Engineer: The surface to cover on this DUF5082 domain-containing protein is mostly helical, with leucines and isoleucines among charged and polar side chains.

The target is: MTEKELLLRHSALIVKDLFKSLNTVVNKYYKFSDTSYKSEVGTSQYWKSVAGMEQMQLEIEQLLEQLKAMDEITNWNSKLHQDRYKFVEKYSEILTRYEEWEQW

The starting minibinder is: NKSDDDDDDDAIALLKLLLPILPPVKEGIRKGDPIAKEDLEVIESIVQKFANNKPSPEAFFIIAGLMFKIDKIQSKIN

Predicted complex (target, then binder):
Amino acid sequence: MTEKELLLRHSALIVKDLFKSLNTVVNKYYKFSDTSYKSEVGTSQYWKSVAGMEQMQLEIEQLLEQLKAMDEITNWNSKLHQDRYKFVEKYSEILTRYEEWEQW
Amino acid sequence: NKSDDDDDDDAIALLKLLLPILPPVKEGIRKGDPIAKEDLEVIESIVQKFANNKPSPEAFFIIAGLMFKIDKIQSKIN
């Protein structure tokens, strides 16, 4: 039995777990974002919250890459592809807001 | 350096995909499902391959966690 056969057999569970992780990380991102907005710039709390947002963004990107790999493994299953695209659209605002800060 | 970083990221991504598989595999083994037993053997083989290939500290941490969970599953069914 191969690695691909293993992943295919459990693909529904893997994908479910990845989307659950995505939702968790997105919630943490919003918590950090809210804390940073309420914090005075230059304080320890402010900088820790901004760093947390950056870490959550990296984790979201990693999870999306894993979902892309599962999309390839499942031969581009149309529902997984649609759900992945929907998550990318939904979270583009997070990335846009963060990039706005970086551009300045 | 860049090639090493790319190989490590690929390994970490694959190893993380194995984590959600272990609970249903454990349950299948408890129920006597021979497919679940084969799945555990494949998972152990994959993890051992990466363990033997000089893993980064991040990969090593994930590998150690996976091997611990695999060992617990194997020891409890014996």

Analyst: The binder meets that surface with its first and second helices. Every structure and outcome here comes from prediction, with nothing measured in an assay.

Engineer: Take Pro24Phe/Glu38Ile. In the binder's first helix, Pro24 rests on target Leu13; in the second, Glu38 grazes target Met1.

Analyst: Predicted affinity is much lower, and no reliable pose emerges. Phenylalanine may be too bulky there, but either swap could be responsible.

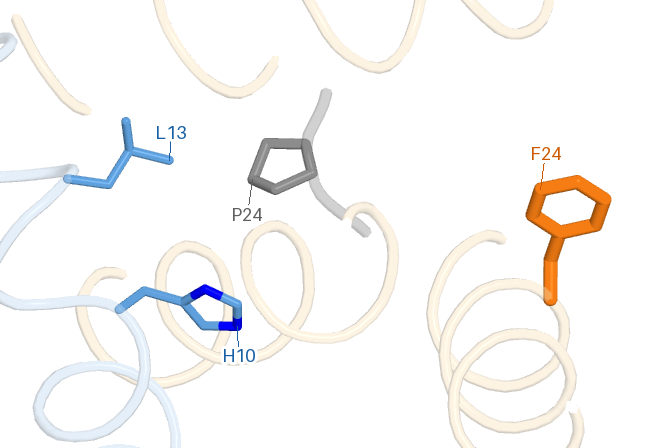
Pro24Phe overlaid on the earlier pose near target His10 and Leu13, with the old side chain gray, the new orange and the target blue. Here and below, any dashes link polar atoms that lie close in one sampled model; the discussion ignores those that don't recur across predictions.

Engineer: And Leu17Gln/Pro24Met/Ile46Val? Leu17 packs against target Leu7, Leu18, Gln66 and Met70, Pro24 against Leu13, and second-helix Ile46 against Glu3.

Analyst: The modelled interface deteriorates sharply, leaving the binder's placement uncertain. A polar amide in a largely greasy patch is one plausible cause.

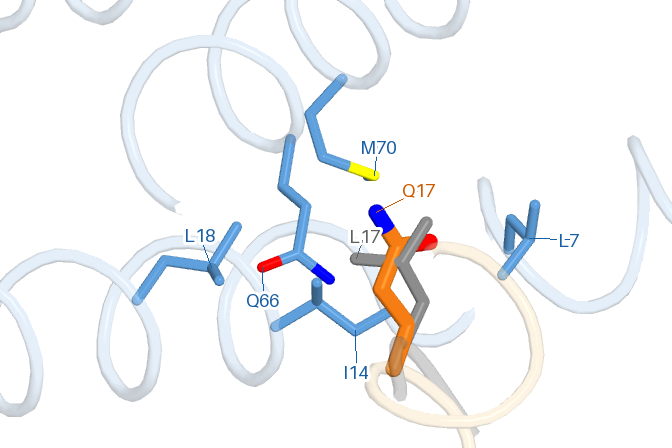
Leu17Gln overlaid on the earlier pose, with target Leu7, Leu18 and Met70.

Engineer: What about Leu17Phe/Pro20Asp/Ile46Ser? Alongside those contacts of Leu17 and Ile46, binder Pro20 lies on target Ile14 and Asp17.

Analyst: This variant is expected to be a weaker binder and has no dependable pose. The new aspartate might repel target Asp17, though the other swaps could matter too.

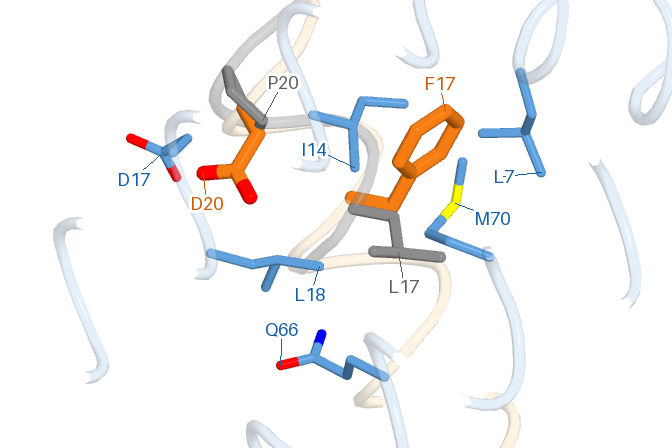
Leu17Phe and Pro20Asp overlaid on the earlier pose, with target Leu7, Ile14, Asp17 and Met70.

Engineer: Lys16Gln changes a first-helix lysine that only brushes target Gln62 and Gln66.

Analyst: Predicted affinity is essentially unchanged, so the start remains the running best. The glutamine hydrogen-bonds to target Gln66 and binder Lys49 gains a salt bridge with target Glu3, but binder Ala13 loses its backbone bond to Gln66. These may cancel.

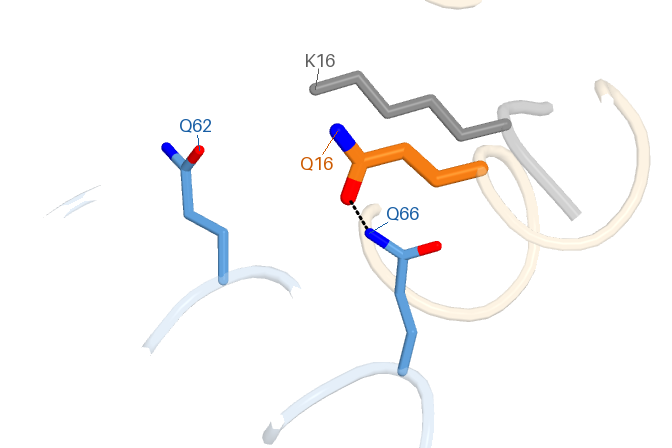
Lys16Gln beside target Gln62 and Gln66.

Engineer: Then Ala13Thr/Leu17Ile? Ala13 makes that backbone bond, and Leu17 sits in the patch around target Leu7 and Met70.

Analyst: The modelled interface improves, making this the running best. Thr13 packs against target Gln66, while Ile17 keeps Gln66 and Met70 and trades Leu7 and Leu18 for Ile14. Branching near the backbone may fit more snugly, but neither swap can take sole credit.

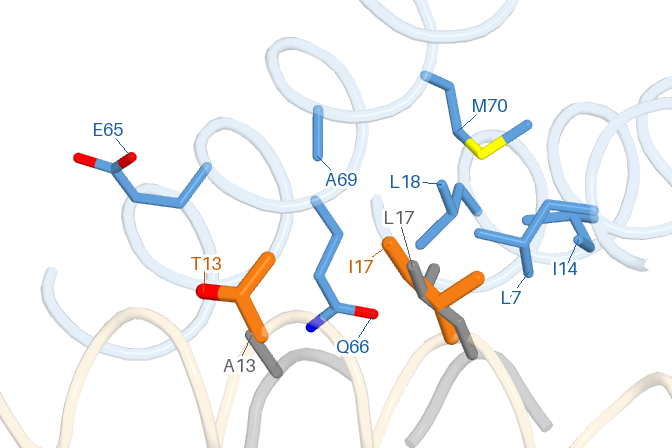
Leu17Ile and Ala13Thr with target Ile14, Gln66 and Met70.

Engineer: How does Leu14Glu/Ile46Arg fare? Binder Leu14, in the first helix, touches target Glu3 and Leu7, and Ile46 touches Glu3.

Analyst: It is expected to be a far weaker binder, with no trustworthy pose. Both swaps charge a hydrophobic position, and the glutamate may also repel target Glu3.

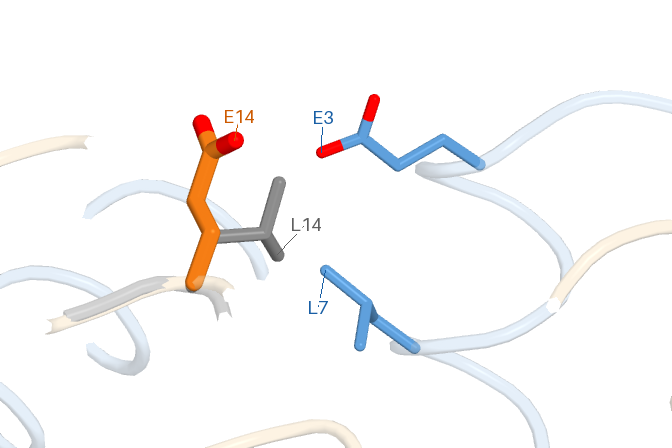
Leu14Glu overlaid on the earlier pose, with target Glu3 and Leu7.

Engineer: Consider Leu14Arg/Ile21Val/Ile43Asn. Leu14 covers target Glu3 and Leu7, first-helix Ile21 meets Leu6, His10 and Ile14, and second-helix Ile43 meets Leu6.

Analyst: Predicted affinity is far lower, and the placement is unresolved. Positive charge at binder position 14 offers no rescue in this combination, which probably strips hydrophobic cover from the target's leucines.

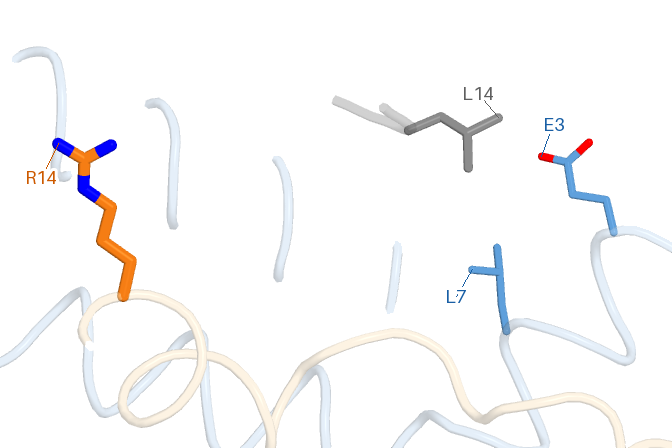
Leu14Arg overlaid on the earlier pose, with target Glu3 and Leu7.

Engineer: Thr13Ser trims the threonine lying against target Gln66. What follows?

Analyst: The modelled interface holds about level, and Thr13 stays. Serine touches and hydrogen-bonds to target Gln66, perhaps offsetting the contacts that binder Lys16 loses with Gln66 and Ile17 with Met70.

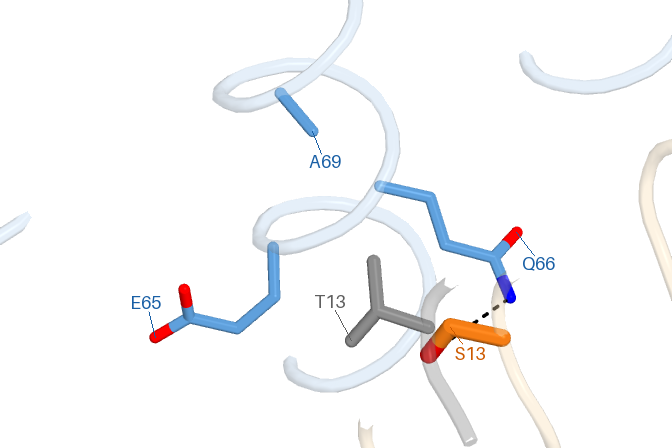
Thr13Ser near target Glu65, Gln66 and Ala69.

Engineer: And Ile17Leu/Pro24Lys? Ile17 contacts target Ile14, Gln66 and Met70, and Pro24 began against Leu13.

Analyst: A much weaker binder is expected, without a credible pose. Leucine was accommodated in the starting design, so suspicion leans toward the lysine, a charge beside target Leu13.

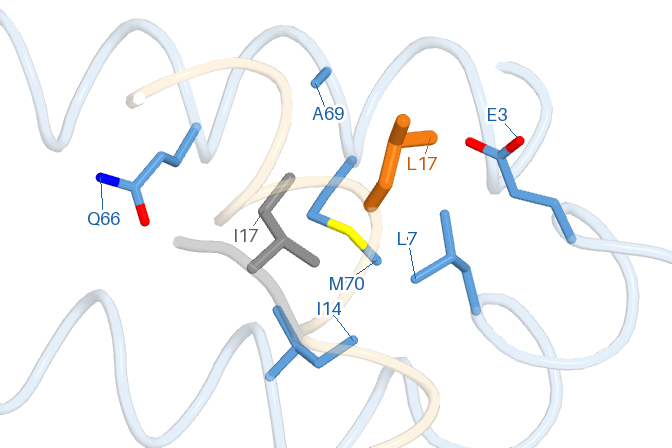
Ile17Leu overlaid on the earlier pose, with target Ile14, Gln66 and Met70.

Engineer: Asp39Pro/Ile43Met alters the second helix. Both old residues touch target Leu6, and Asp39 also forms a salt bridge with Arg9 and a hydrogen bond with His10.

Analyst: The modelled interface deteriorates severely, and no pose is well supported. Proline cannot make those polar bonds and may distort the helix; methionine's share is unknown.

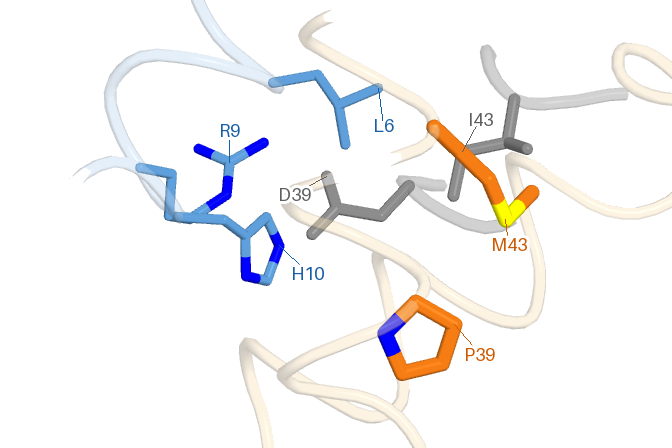
Asp39Pro and Ile43Met overlaid on the earlier pose, with target Leu6, Arg9 and His10.

Engineer: What of Ile17Met/Ile21Ala? Those isoleucines flank target Ile14, with Ile17 also reaching Gln66 and Met70, and Ile21 reaching Leu6 and His10.

Analyst: Predicted affinity ends up much lower, with the docking in doubt. Alanine may leave a gap, and flexible methionine may fit less firmly.

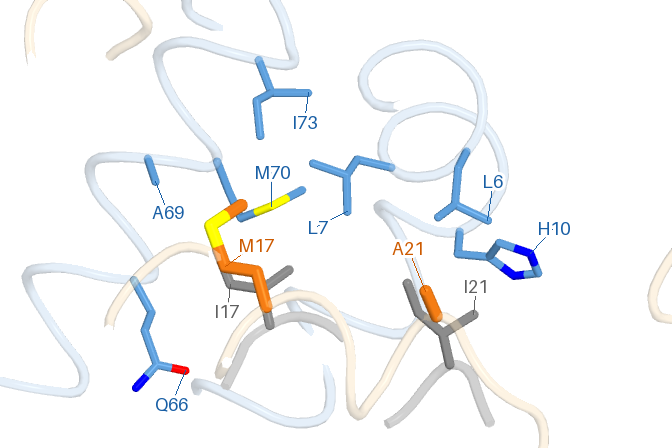
Ile17Met and Ile21Ala overlaid on the earlier pose, with target Leu6, His10, Gln66 and Met70.

Engineer: Does Lys16Gln differ on this running best, where the lysine hydrogen-bonds to target Gln62 and leans on Gln66?

Analyst: Predicted affinity again stays much the same, and the swap is not kept. Glutamine touches and bonds to target Gln66, apparently exchanging one polar partner for another.

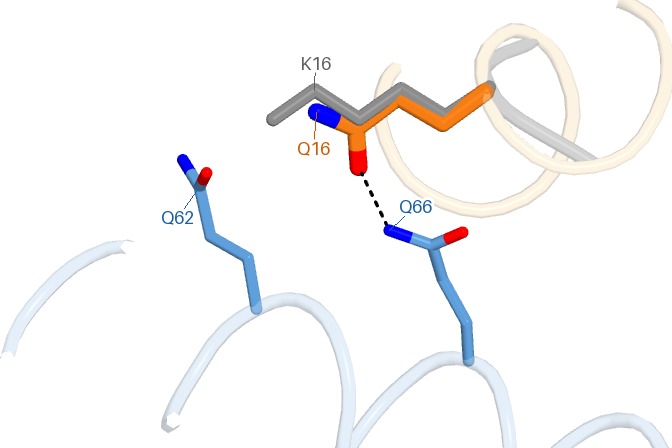
Lys16Gln with target Gln62 and Gln66.

Engineer: Pro20Arg replaces a proline that now rests only on target Asp17.

Analyst: The modelled interface improves greatly, giving a new running best. Arginine forms a salt bridge with target Asp17, hydrogen-bonds to its backbone and to Ser21 and Gln66, and packs against Leu18. Its long stem and charged tip seem well matched to this mixed surface, and removing proline may also steady the helix.

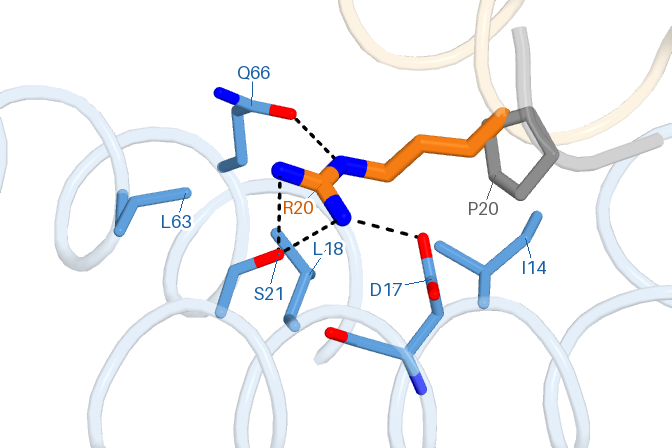
Pro20Arg among target Asp17, Leu18, Ser21 and Gln66.

Engineer: How about Leu18Phe/Ile21Met? Binder Leu18, in the first helix, hardly reaches target Leu6, while Ile21 sits against Leu6, His10 and Ile14.

Analyst: Predicted affinity is lower, so both are dropped. Methionine keeps isoleucine's partners, and both new residues reach target Leu7. The contacts don't explain the decline.

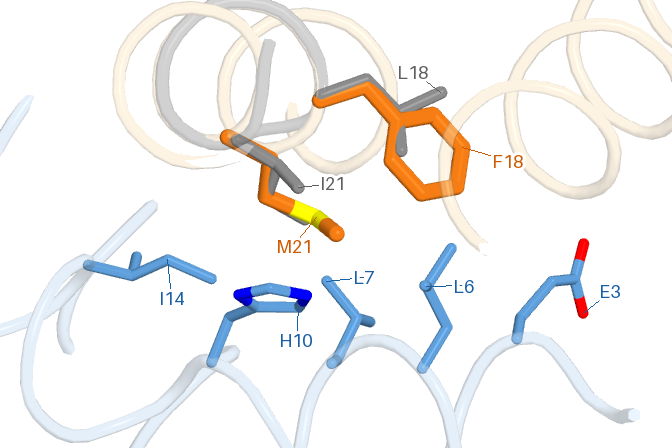
Ile21Met and Leu18Phe with target Leu6, Leu7, His10 and Ile14.

Engineer: Take Ser3Leu/Lys16Asn/Val42Phe/Lys54Asn. Ser3 and Lys54 are in binder loops with no lasting target contact. Lys16 touches target Gln66, and second-helix Val42 touches Met1 and Leu6.

Analyst: This is expected to be a stronger binder and becomes the running best. Phe42 spreads across target Met1, Thr2, Glu3 and Leu6, Asn16 keeps Gln66, and the loop residues stay clear. Binder Ile17 gains target Leu7, while binder Leu14 loses Glu3. The ring's broader coverage is a likely contributor, though it isn't isolated.

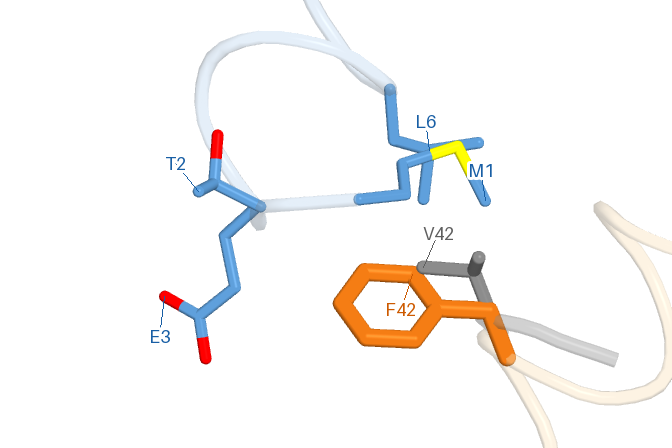
Val42Phe against target Met1, Thr2, Glu3 and Leu6.

Engineer: And Asp9Arg/Asp39Glu/Lys49Arg? First-helix Asp9 and second-helix Lys49 have no persistent target partners, while Asp39 engages target Leu6, Arg9 and His10.

Analyst: Predicted affinity is higher, and these swaps are carried forward. Binder Arg9 forms salt bridges with target Glu65 and Glu100, despite the like charge of nearby Arg97. Glu39 keeps aspartate's partners and adds target Met1, and Arg49 pairs with target Glu3. Better charge matching probably helps, though the swaps' shares can't be separated.

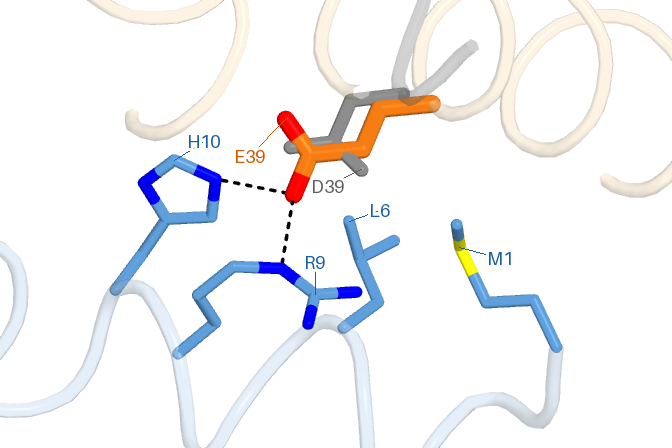
Asp39Glu with target Met1, Leu6, Arg9 and His10.

Engineer: Which design is best overall?

Analyst: That last variant, with a confidently modelled interface and a predicted affinity far higher than the start's: NKLDDDDDRDAITLLNILLRILPPVKEGIRKGDPIAKEELEFIESIVQRFANNNPSPEAFFIIAGLMFKIDKIQSKIN

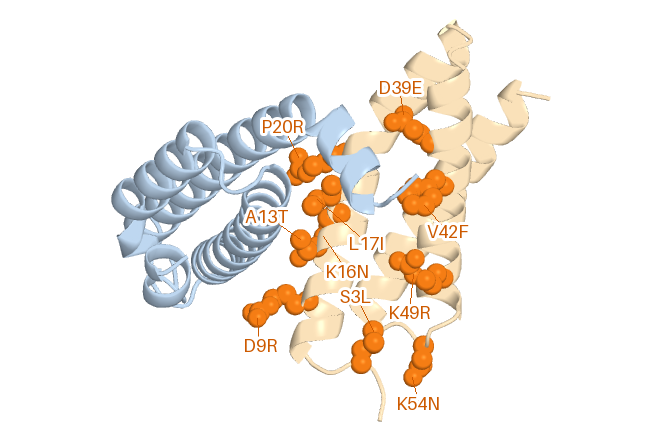
The final complex, target pale blue and binder pale orange, with side chains changed from the start as orange spheres.

Engineer: So what does this target want from a binder?

Analyst: The predictions favor a hydrophobic center: binder Leu14, Ile17, Ile21, Phe42 and Ile43 over target Leu6, Leu7, Ile14 and Met70, with Pro24 on Leu13 and Ile46 against Glu3. Around it they favor complementary charges. The clearest is arginine at binder position 20, facing target Asp17. Arginines at 9 and 49 meet target glutamates, and an acid at 39 meets target Arg9 and His10. Binder position 13 accepts threonine or serine, and 16 tolerates several polar side chains.

They disfavor charging or shrinking the hydrophobic residues, replacing Pro24 with a large side chain, and putting proline at 39, though each warning rests on swaps made in combination.